Designing a nanobody against a Patescibacteria MazF

The target is a protein from the Patescibacteria group annotated as transcriptional modulator of MazE/toxin, MazF. The site is made mostly of strands and loops, with a short helical stretch, and mixes hydrophobic side chains with lysines and other polar groups.

Target sequence: MFYKIILIDFAFAESNNSKLRPALTLTKPSKQFGDLIVAAITSNILRKPQPGDVRIEKDDQDFVKTGLKTSSIIRLNKLVTIHVSRVKNELGVLPQKYHMNIHKGIKAVLSLS

Starting nanobody (VHH, 123 residues): QVKLEESGGGSVQAGGSLRLSCAASGHIGNVGEVGWFRQVPGKEREGVARINQVFKYPWYADSVRDRFTISQDNAKNTVYLQMNSLKLEDTAIYYCTLQLVNLPGPYSYHTVWGQGTQVTVSS

Structure prediction before any mutation:
């Protein structure tokens, strides 16, 4: 599976266009339309746990591979489809040790058995 | 520190073609996106074509789609814009851009701009 950690431009609706947010890619862009599905990432690690949350700790040996600044949560209950033109940078990749957690989280959020 | 040098601009009759080049030199960091913008005097700058380095997916403004092609030669740190079937409205100053990512650190980037090259299309 294709798990990149990227910076995306959420600011198209309004406000400051320089504001970027980290996200996890869940698909490659389609060749015809350039769309991909991403999951939001938040540094608010004190939020109440939700189904599909996958926590990444800064003190994990592999954390540097993510390019994230601090401990973060991948929010698999917050998926969006974006056009590839909103992808501004790649921060890093999700270490393989988390890949099964992503799979399990997606199944939980989508009520798959 | 990073310097962009455009070339290939000039004058051409409508229906003609030009190929712009943008060579990057200096210590090139982590590149997120490369592209071309243009500006008609008195109007705002507009994006023309971009290549996202994360997915190598090209984007084109509607006004140039199917006429312009962006490409790159990674070995030469060079980006190209092939402009075919040129129209009067394509007359503008064309700027090459590089988006450089600041890693690790705040989620930020900065954009390096070339000095621009004039493209003039006449009837």
């Amino acid at each position: 599976m294709f798990y990149k950690i990227i910076l995306i431009d959420f600011a198209f609706a309004e406000s400051n266009n320089s504001k970027l947010r980290p996200a996890l890619t869940l698909t490659k862009p389609s060749k015809q339309f350039g769309d991909l599905i991403v999951a939001a990432i938040t540094s608010n690690i004190l939020r109440k746990p939700q189904p599909g949350d996958v926590r990444i700790e800064k003190d994990d040996q592999d954390f540097v591979k993510t390019g994230l600044k601090t401990s973060s949560i991948i929010r698999l209950n917050k998926l969006v489809t974006i056009h590839v033109s909103r992808v501004k940078n790649e921060l890093g990749v999700l270490p393989q040790k988390y890949h099964m957690n992503i799979h399990k989280g997606i199944k939980a959020v989508l009520s798959l058995s | 520190q990073v310097k962009l040098e455009e070339s290939g601009g000039g004058s051409v009759q409508a229906g003609g073609s030009l190929r712009l080049s943008c060579a990057a030199s200096g210590h090139i960091g982590n590149v997120g996106e490369v592209g071309w913008f243009r500006q008609v005097p008195g109007k705002e700058r507009e994006g023309v074509a971009r290549i996202n380095q994360v997915f190598k997916y090209p984007w084109y403004a509607d006004s140039v789609r199917d006429r312009f092609t962006i490409s790159q030669d990674n070995a030469k740190n060079t980006v190209y814009l092939q402009m075919n079937s040129l129209k009067l409205e394509d007359t503008a100053i064309y700027y090459c851009t590089l988006q450089l990512v600041n890693l690790p650190g705040p989620y930020s980037y900065h954009t390096v701009w070339g000095q621009g090259t004039q493209v003039t299309v006449s009837s």

Numbering runs sequentially along each chain and follows no antibody scheme. Every structure and every effect on binding here is computed, not measured.

In the starting model, the binder's CDR2 sets Phe55 against a largely hydrophobic patch, while Asn52 and Tyr57 hydrogen bond to target backbone. In CDR3, Val101, Leu103, Tyr107 and Tyr109 cover a surface that includes target Leu7, Leu20, Asn89 and Leu91. Each trial edits the best design so far, which I call the parent. Edited residues always belong to the binder.

Trial 1 changes Pro106 to Glu in CDR3, and the variant is predicted to bind more strongly than the parent. The proline only grazes target Lys69, and the glutamate finds no lasting partner. Nearby, binder Tyr107 picks up target Leu68, while binder Leu103 leaves target Leu91. Removing a rigid proline may let the loop settle differently, but no direct contact explains the gain. Glu106 is carried forward.

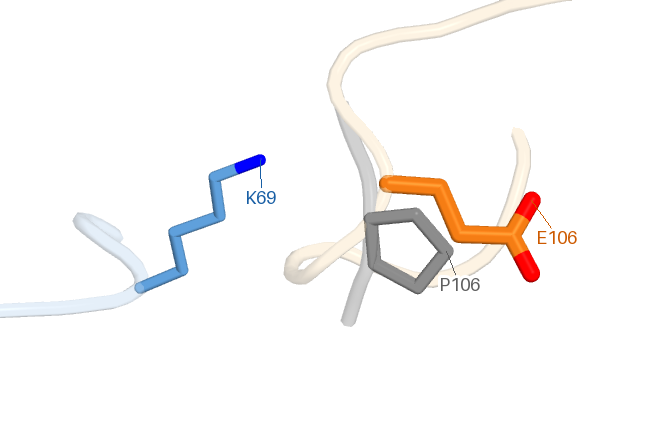
Pro106 to Glu near target Lys69, with the old side chain in gray, the new one in orange and the target in blue. Each close-up shows one of several predicted models, with close polar atoms joined by dashes; some don't hold up in repeat predictions, and the text doesn't count them.

Trial 2 takes Phe55 to Leu in CDR2. The computed verdict is a large loss. In the parent, the ring nestles among target Phe2, Pro29, Leu36, Val84 and Val87; with leucine, the binder cannot be placed reliably. Leucine is hydrophobic too, so the patch probably needs the ring's size or flat shape.

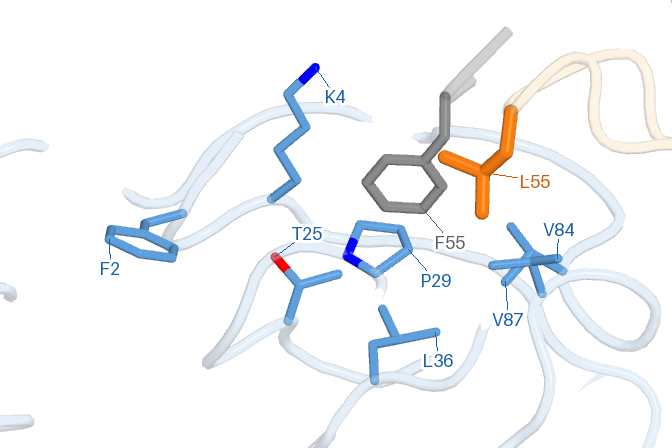
Phe55 to Leu among target residues including Phe2, Pro29, Leu36, Val84 and Val87.

In trial 3, as a result of changing Phe55 to Asp, predicted affinity falls sharply. The ring's hydrophobic contacts give way to a model with no dependable binding arrangement. Aspartate is short and charged, so it would likely leave the patch uncovered and be costly to bury there.

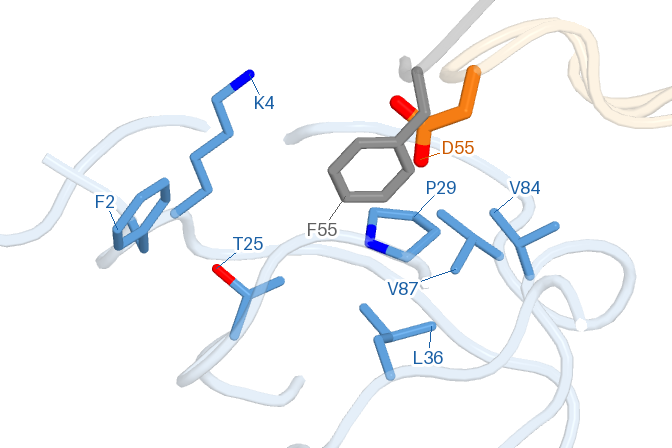
Phe55 to Asp, with target Phe2, Lys4, Pro29, Leu36 and Val84 nearby.

With Asn52 changed to Lys in trial 4, the modelled complex seems far more loosely bound. The CDR2 asparagine hydrogen bonds to the backbone of target Val87, whereas the lysine variant has no clear position on the target. A compact amide suits a close approach to backbone. Lysine may be too long, and its charge may be unwelcome near target Lys88.

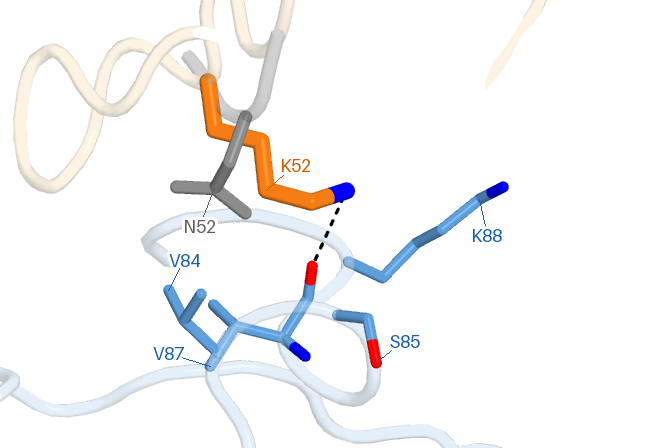
Asn52 to Lys beside target Val84, Ser85, Val87 and Lys88.

The trial 5 variant, Phe55 to Met, is expected to bind much more weakly than the parent. Methionine is long, flexible and nonpolar, yet putting it in place of the ring again leaves the docking uncertain. Taken with leucine and aspartate, this suggests that the patch around target Phe2 and Leu36 wants a broad aromatic surface. Phe55 stays.

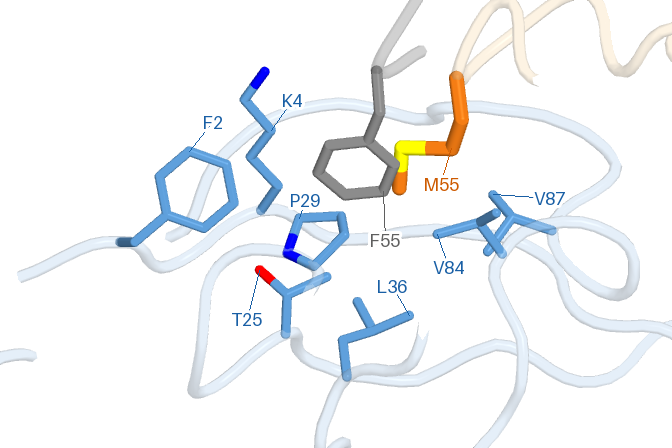
Phe55 to Met, shown with target Phe2, Thr25, Pro29, Leu36 and Val87.

Trial 6 changes Val101 to Thr in CDR3, and the predicted verdict is neutral. Valine rests against target Asn89. Threonine, with nearly the same branched shape, keeps that contact and adds a hydrogen bond to it. The bond may only repay the cost of taking water away from the hydroxyl. The parent keeps Val101.

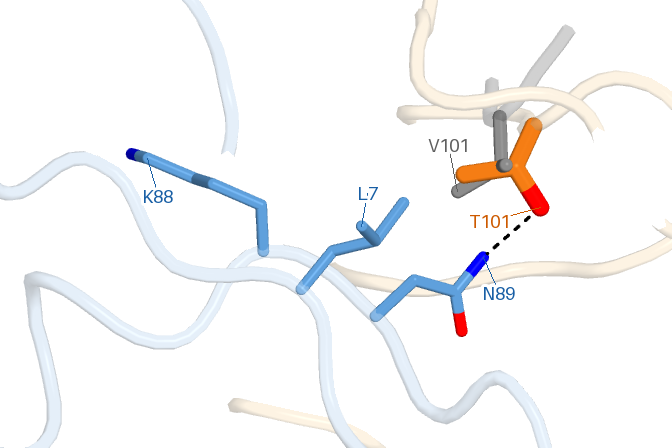
Val101 to Thr near target Leu7, Lys88 and Asn89.

Changing Tyr107 to Phe in trial 7 lowers the computed affinity. The tyrosine lies against target Leu7, Pro22, Leu68, Lys69 and Leu91 and hydrogen bonds to the Lys69 backbone. Phenylalanine loses that bond, along with Pro22 and Leu68, and instead meets target Leu20 through packing and a backbone hydrogen bond. Binder Gly105 also gains a bond to Lys69. Without the hydroxyl, CDR3 seems to settle less favorably in this parent, so tyrosine stays.

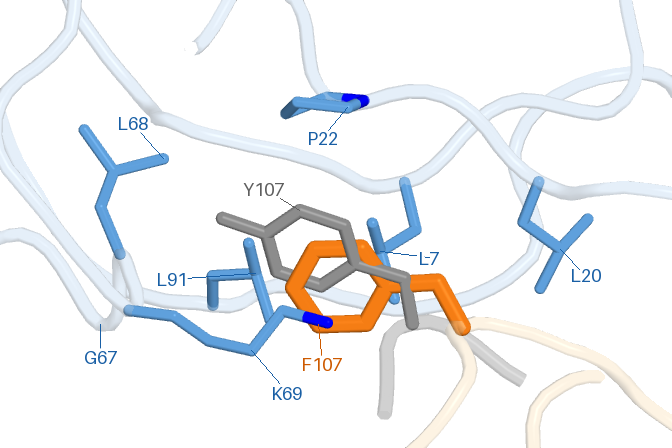
Tyr107 to Phe among target Leu7, Leu20, Pro22, Leu68, Lys69 and Leu91.

Trial 8 pairs Tyr57 to Gln in CDR2 with Tyr109 to Val in CDR3, and the modelled complex seems more loosely bound. Tyr57 hydrogen bonds to the backbone of target Lys31 and Gly34 and leans on Gly34 and Val84, while glutamine only skims that area. Val109 keeps the tyrosine's contacts with target Leu20 and Lys88, and binder Tyr107 loses target Leu68. Position 57 looks the likelier cause, but the pair cannot be separated. Neither edit is kept.

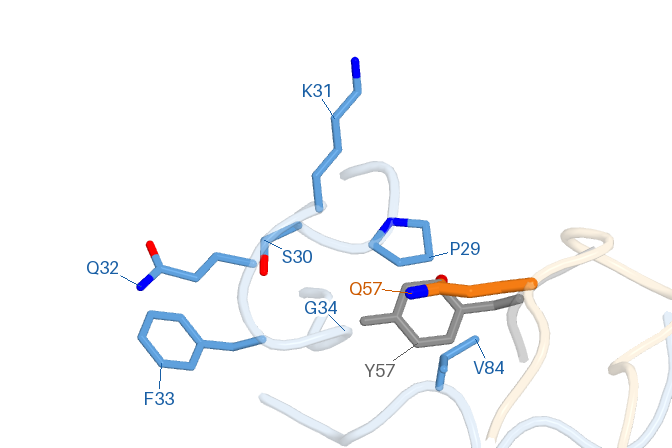
Tyr57 to Gln beside target Pro29 through Gly34 and Val84.

The trial 9 variant, with Arg50 to Asn and Asn52 to Ser in CDR2, is predicted to bind more weakly than the parent. Position 50 hardly reaches target Ser85 with either residue. Serine at 52 loses the bond to the target Val87 backbone, perhaps because it is too short, and binder Tyr107 leaves target Leu68. New contacts from binder Asn30, Glu33 and Trp59 to target Asn89, Lys88 and His83, respectively, apparently do not compensate. Neither edit can be blamed alone, and both are dropped.

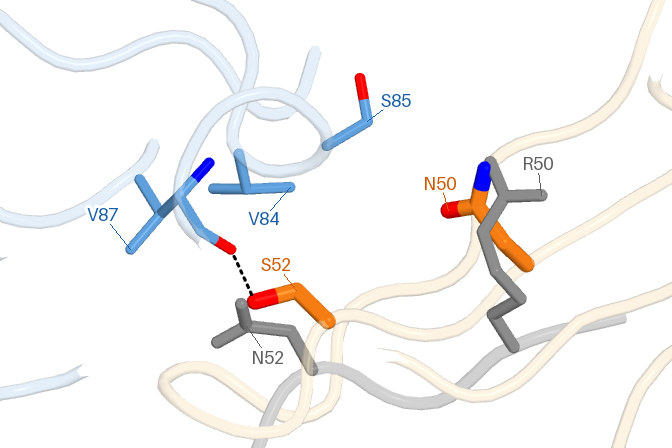
Arg50 to Asn and Asn52 to Ser near target Val84, Ser85 and Val87.

Trial 10 changes Gly32 to Arg in CDR1. The prediction is a large loss. Glycine sits at the fringe of target Lys88 and Asn89, and with arginine no trustworthy complex emerges. A bulky positive group could crowd this spot or repel the lysine, or the loop may need glycine's flexibility. Gly32 stays.

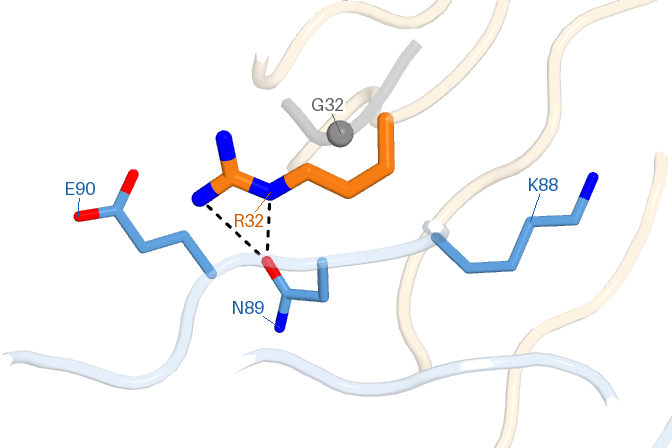
Gly32 to Arg beside target Lys88, Asn89 and Glu90.

As a result of changing Pro104 to Arg in CDR3, predicted affinity increases in trial 11. The proline brushes target Gly67 and the arginine only brushes target Lys69, so the new side chain explains little directly. Elsewhere, binder Asn52 gains packing and a hydrogen bond to backbone at target Val84, and binder Gln99 bonds to target Lys88. Binder Tyr107 gives up target Leu68 and its bond to the Lys69 backbone. The benefit plausibly comes from a reseating of the binder, and Arg104 joins the parent.

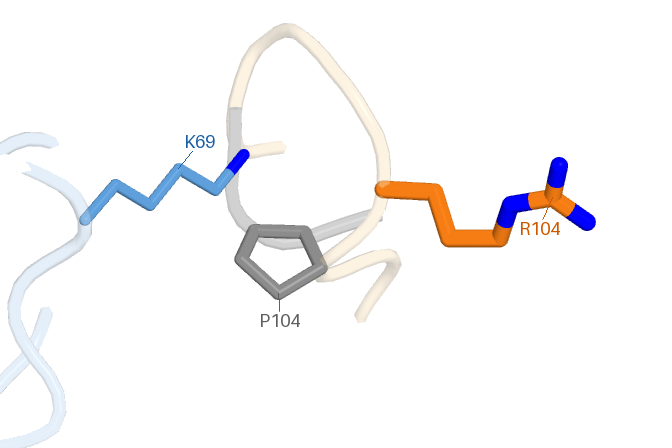
Pro104 to Arg near target Lys69, with the old binder laid onto the new pose.

With Tyr57 to Ala and Tyr109 to Glu in trial 12, the computed complex seems far more loosely bound. In this parent, Tyr57 bonds to the backbone of target Lys31 and Gly34, while Tyr109 bonds to target Asp9 and Ser18 and lies along Leu20 and Lys88. The variant has no convincing fit to the target. Removing a ring from each loop probably costs both packing and hydrogen bonds, though each edit's share is unknown. Both tyrosines stay.

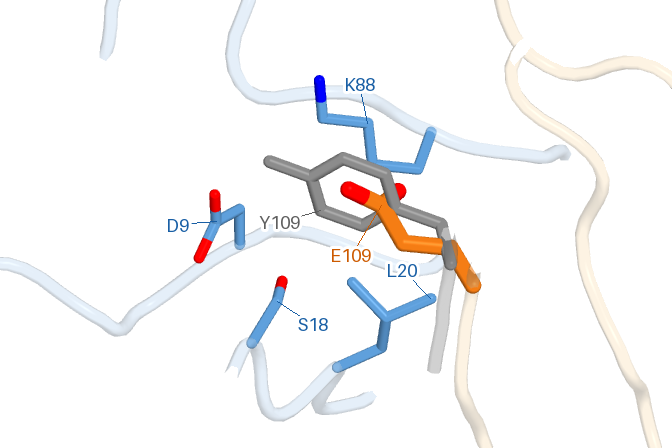
Tyr109 to Glu among target Asp9, Ser18, Leu20 and Lys88.

The trial 13 variant, Ser108 to Thr in CDR3, is expected to bind on par with the parent. Serine makes only glancing contact with target Ser18, Lys19 and Leu20, and threonine does likewise with Ser18 and Leu20. The extra methyl seems to have little to press against, and the edit is not kept.

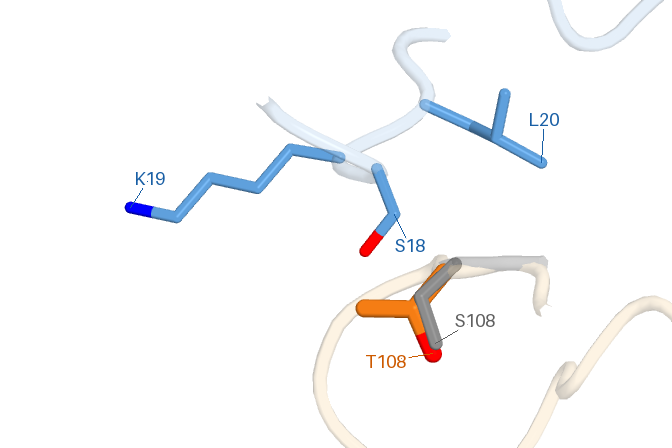
Ser108 to Thr alongside target Ser18, Lys19 and Leu20.

Trial 14 takes Gln99 to Glu in CDR3, and the computed verdict is a gain. Glutamine lies against target Lys88 and hydrogen bonds to it. Glutamate keeps the packing and forms a salt bridge, likely benefiting from a complementary charge in almost the same shape. Binder Glu33, Tyr57 and Trp59 also gain contact with target Ser85, Pro29 and His83, respectively. Glu99 is carried forward.

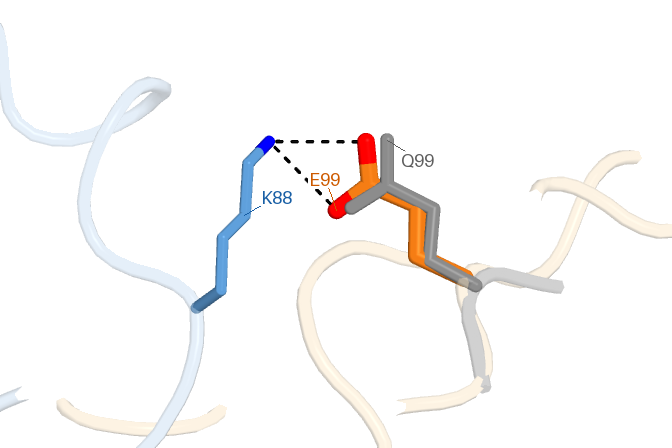
Gln99 to Glu next to target Lys88.

Changing Val101 to Gln in trial 15 sharply reduces predicted affinity. Valine now sits against target Lys88 and Asn89; glutamine instead reaches target Leu7 and hydrogen bonds to Asn89. Binder Glu33 gains a salt bridge to Lys88 and Tyr107 gains packing, but binder Glu33, Asn52 and Tyr57 lose their packing against target Ser85, Val84 and Pro29. Since polar threonine is tolerated in an earlier parent, length or shape is a likelier problem than polarity. Val101 stays.

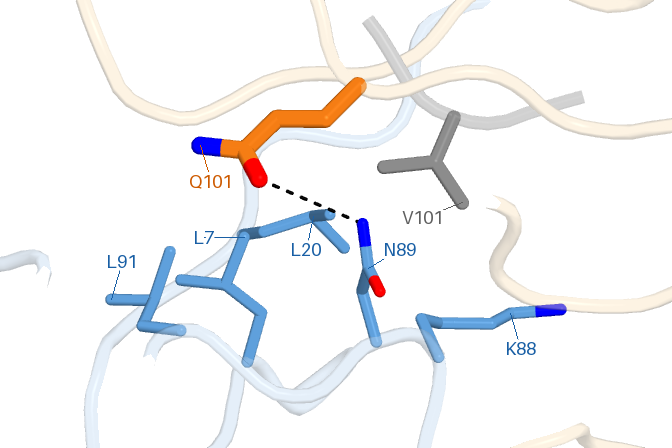
Val101 to Gln among target Leu7, Leu20, Lys88, Asn89 and Leu91.

With Glu33 to Asn in CDR1 and Pro58 to Ile in CDR2, the modelled complex in trial 16 seems more tightly bound. Asn33 keeps the glutamate's contact with target Ser85 and adds a hydrogen bond to its backbone, a job well suited to an amide. Position 58 has no stable target contact before or after, but its neighbors shift: Trp59 gains target Val84, and Tyr57 loses a bond to the target Ser30 backbone. Either edit could contribute, and both are kept.

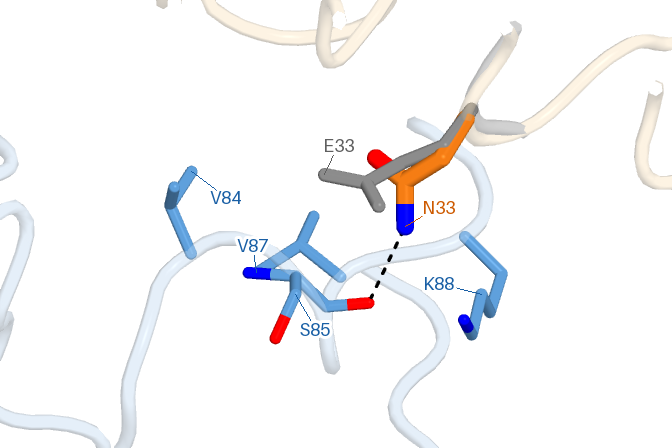
Glu33 to Asn beside target Val84, Ser85, Val87 and Lys88.

The trial 16 design is the best overall, with a confidently modelled interface and a far better prediction than the start. It carries Glu33 to Asn, Pro58 to Ile, Gln99 to Glu, Pro104 to Arg and Pro106 to Glu.

Final sequence: QVKLEESGGGSVQAGGSLRLSCAASGHIGNVGNVGWFRQVPGKEREGVARINQVFKYIWYADSVRDRFTISQDNAKNTVYLQMNSLKLEDTAIYYCTLELVNLRGEYSYHTVWGQGTQVTVSS

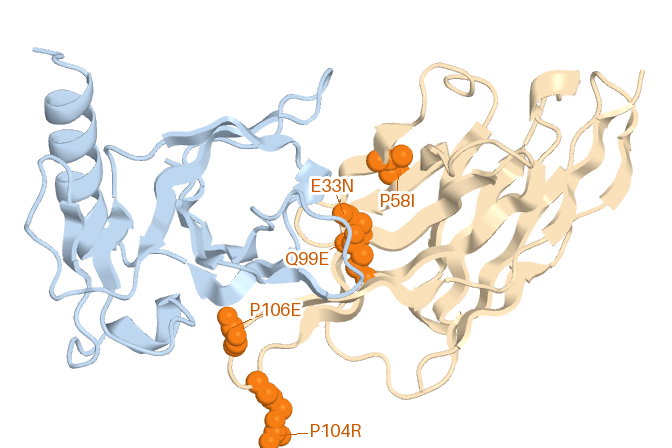
The whole final complex, with the target in pale blue, the binder in pale orange and the side chains that differ from the start as orange spheres.

Against this target, the predictions favor aromatic anchors surrounded by compact polar groups. In the binder's CDR2, that means Phe55 on the patch formed by target Phe2, Pro29, Leu36, Val84 and Val87, with Asn52 and Tyr57 bonding to target backbone and Trp59 covering target His83 to Ser85. Asn33 in CDR1 fits the same pattern. In CDR3, they favor Tyr107 against target Leu7, Leu20 and Leu91, and Tyr109 by target Asp9 and Ser18. The trial evidence for positions 33, 57 and 109 comes only from paired edits.

They also favor acids facing the target's lysines: Glu99 pairs with Lys88 and, in the final model, Glu106 with Lys19. Binder position 101 does best with a small branched side chain, and replacing the prolines at 104 and 106 helps, possibly by freeing the loop. The predictions argue against non-aromatic replacements at 55, phenylalanine at 107, long positive side chains at 32 or 52, and glutamine at 101, where a new hydrogen bond accompanies a much poorer modelled interface.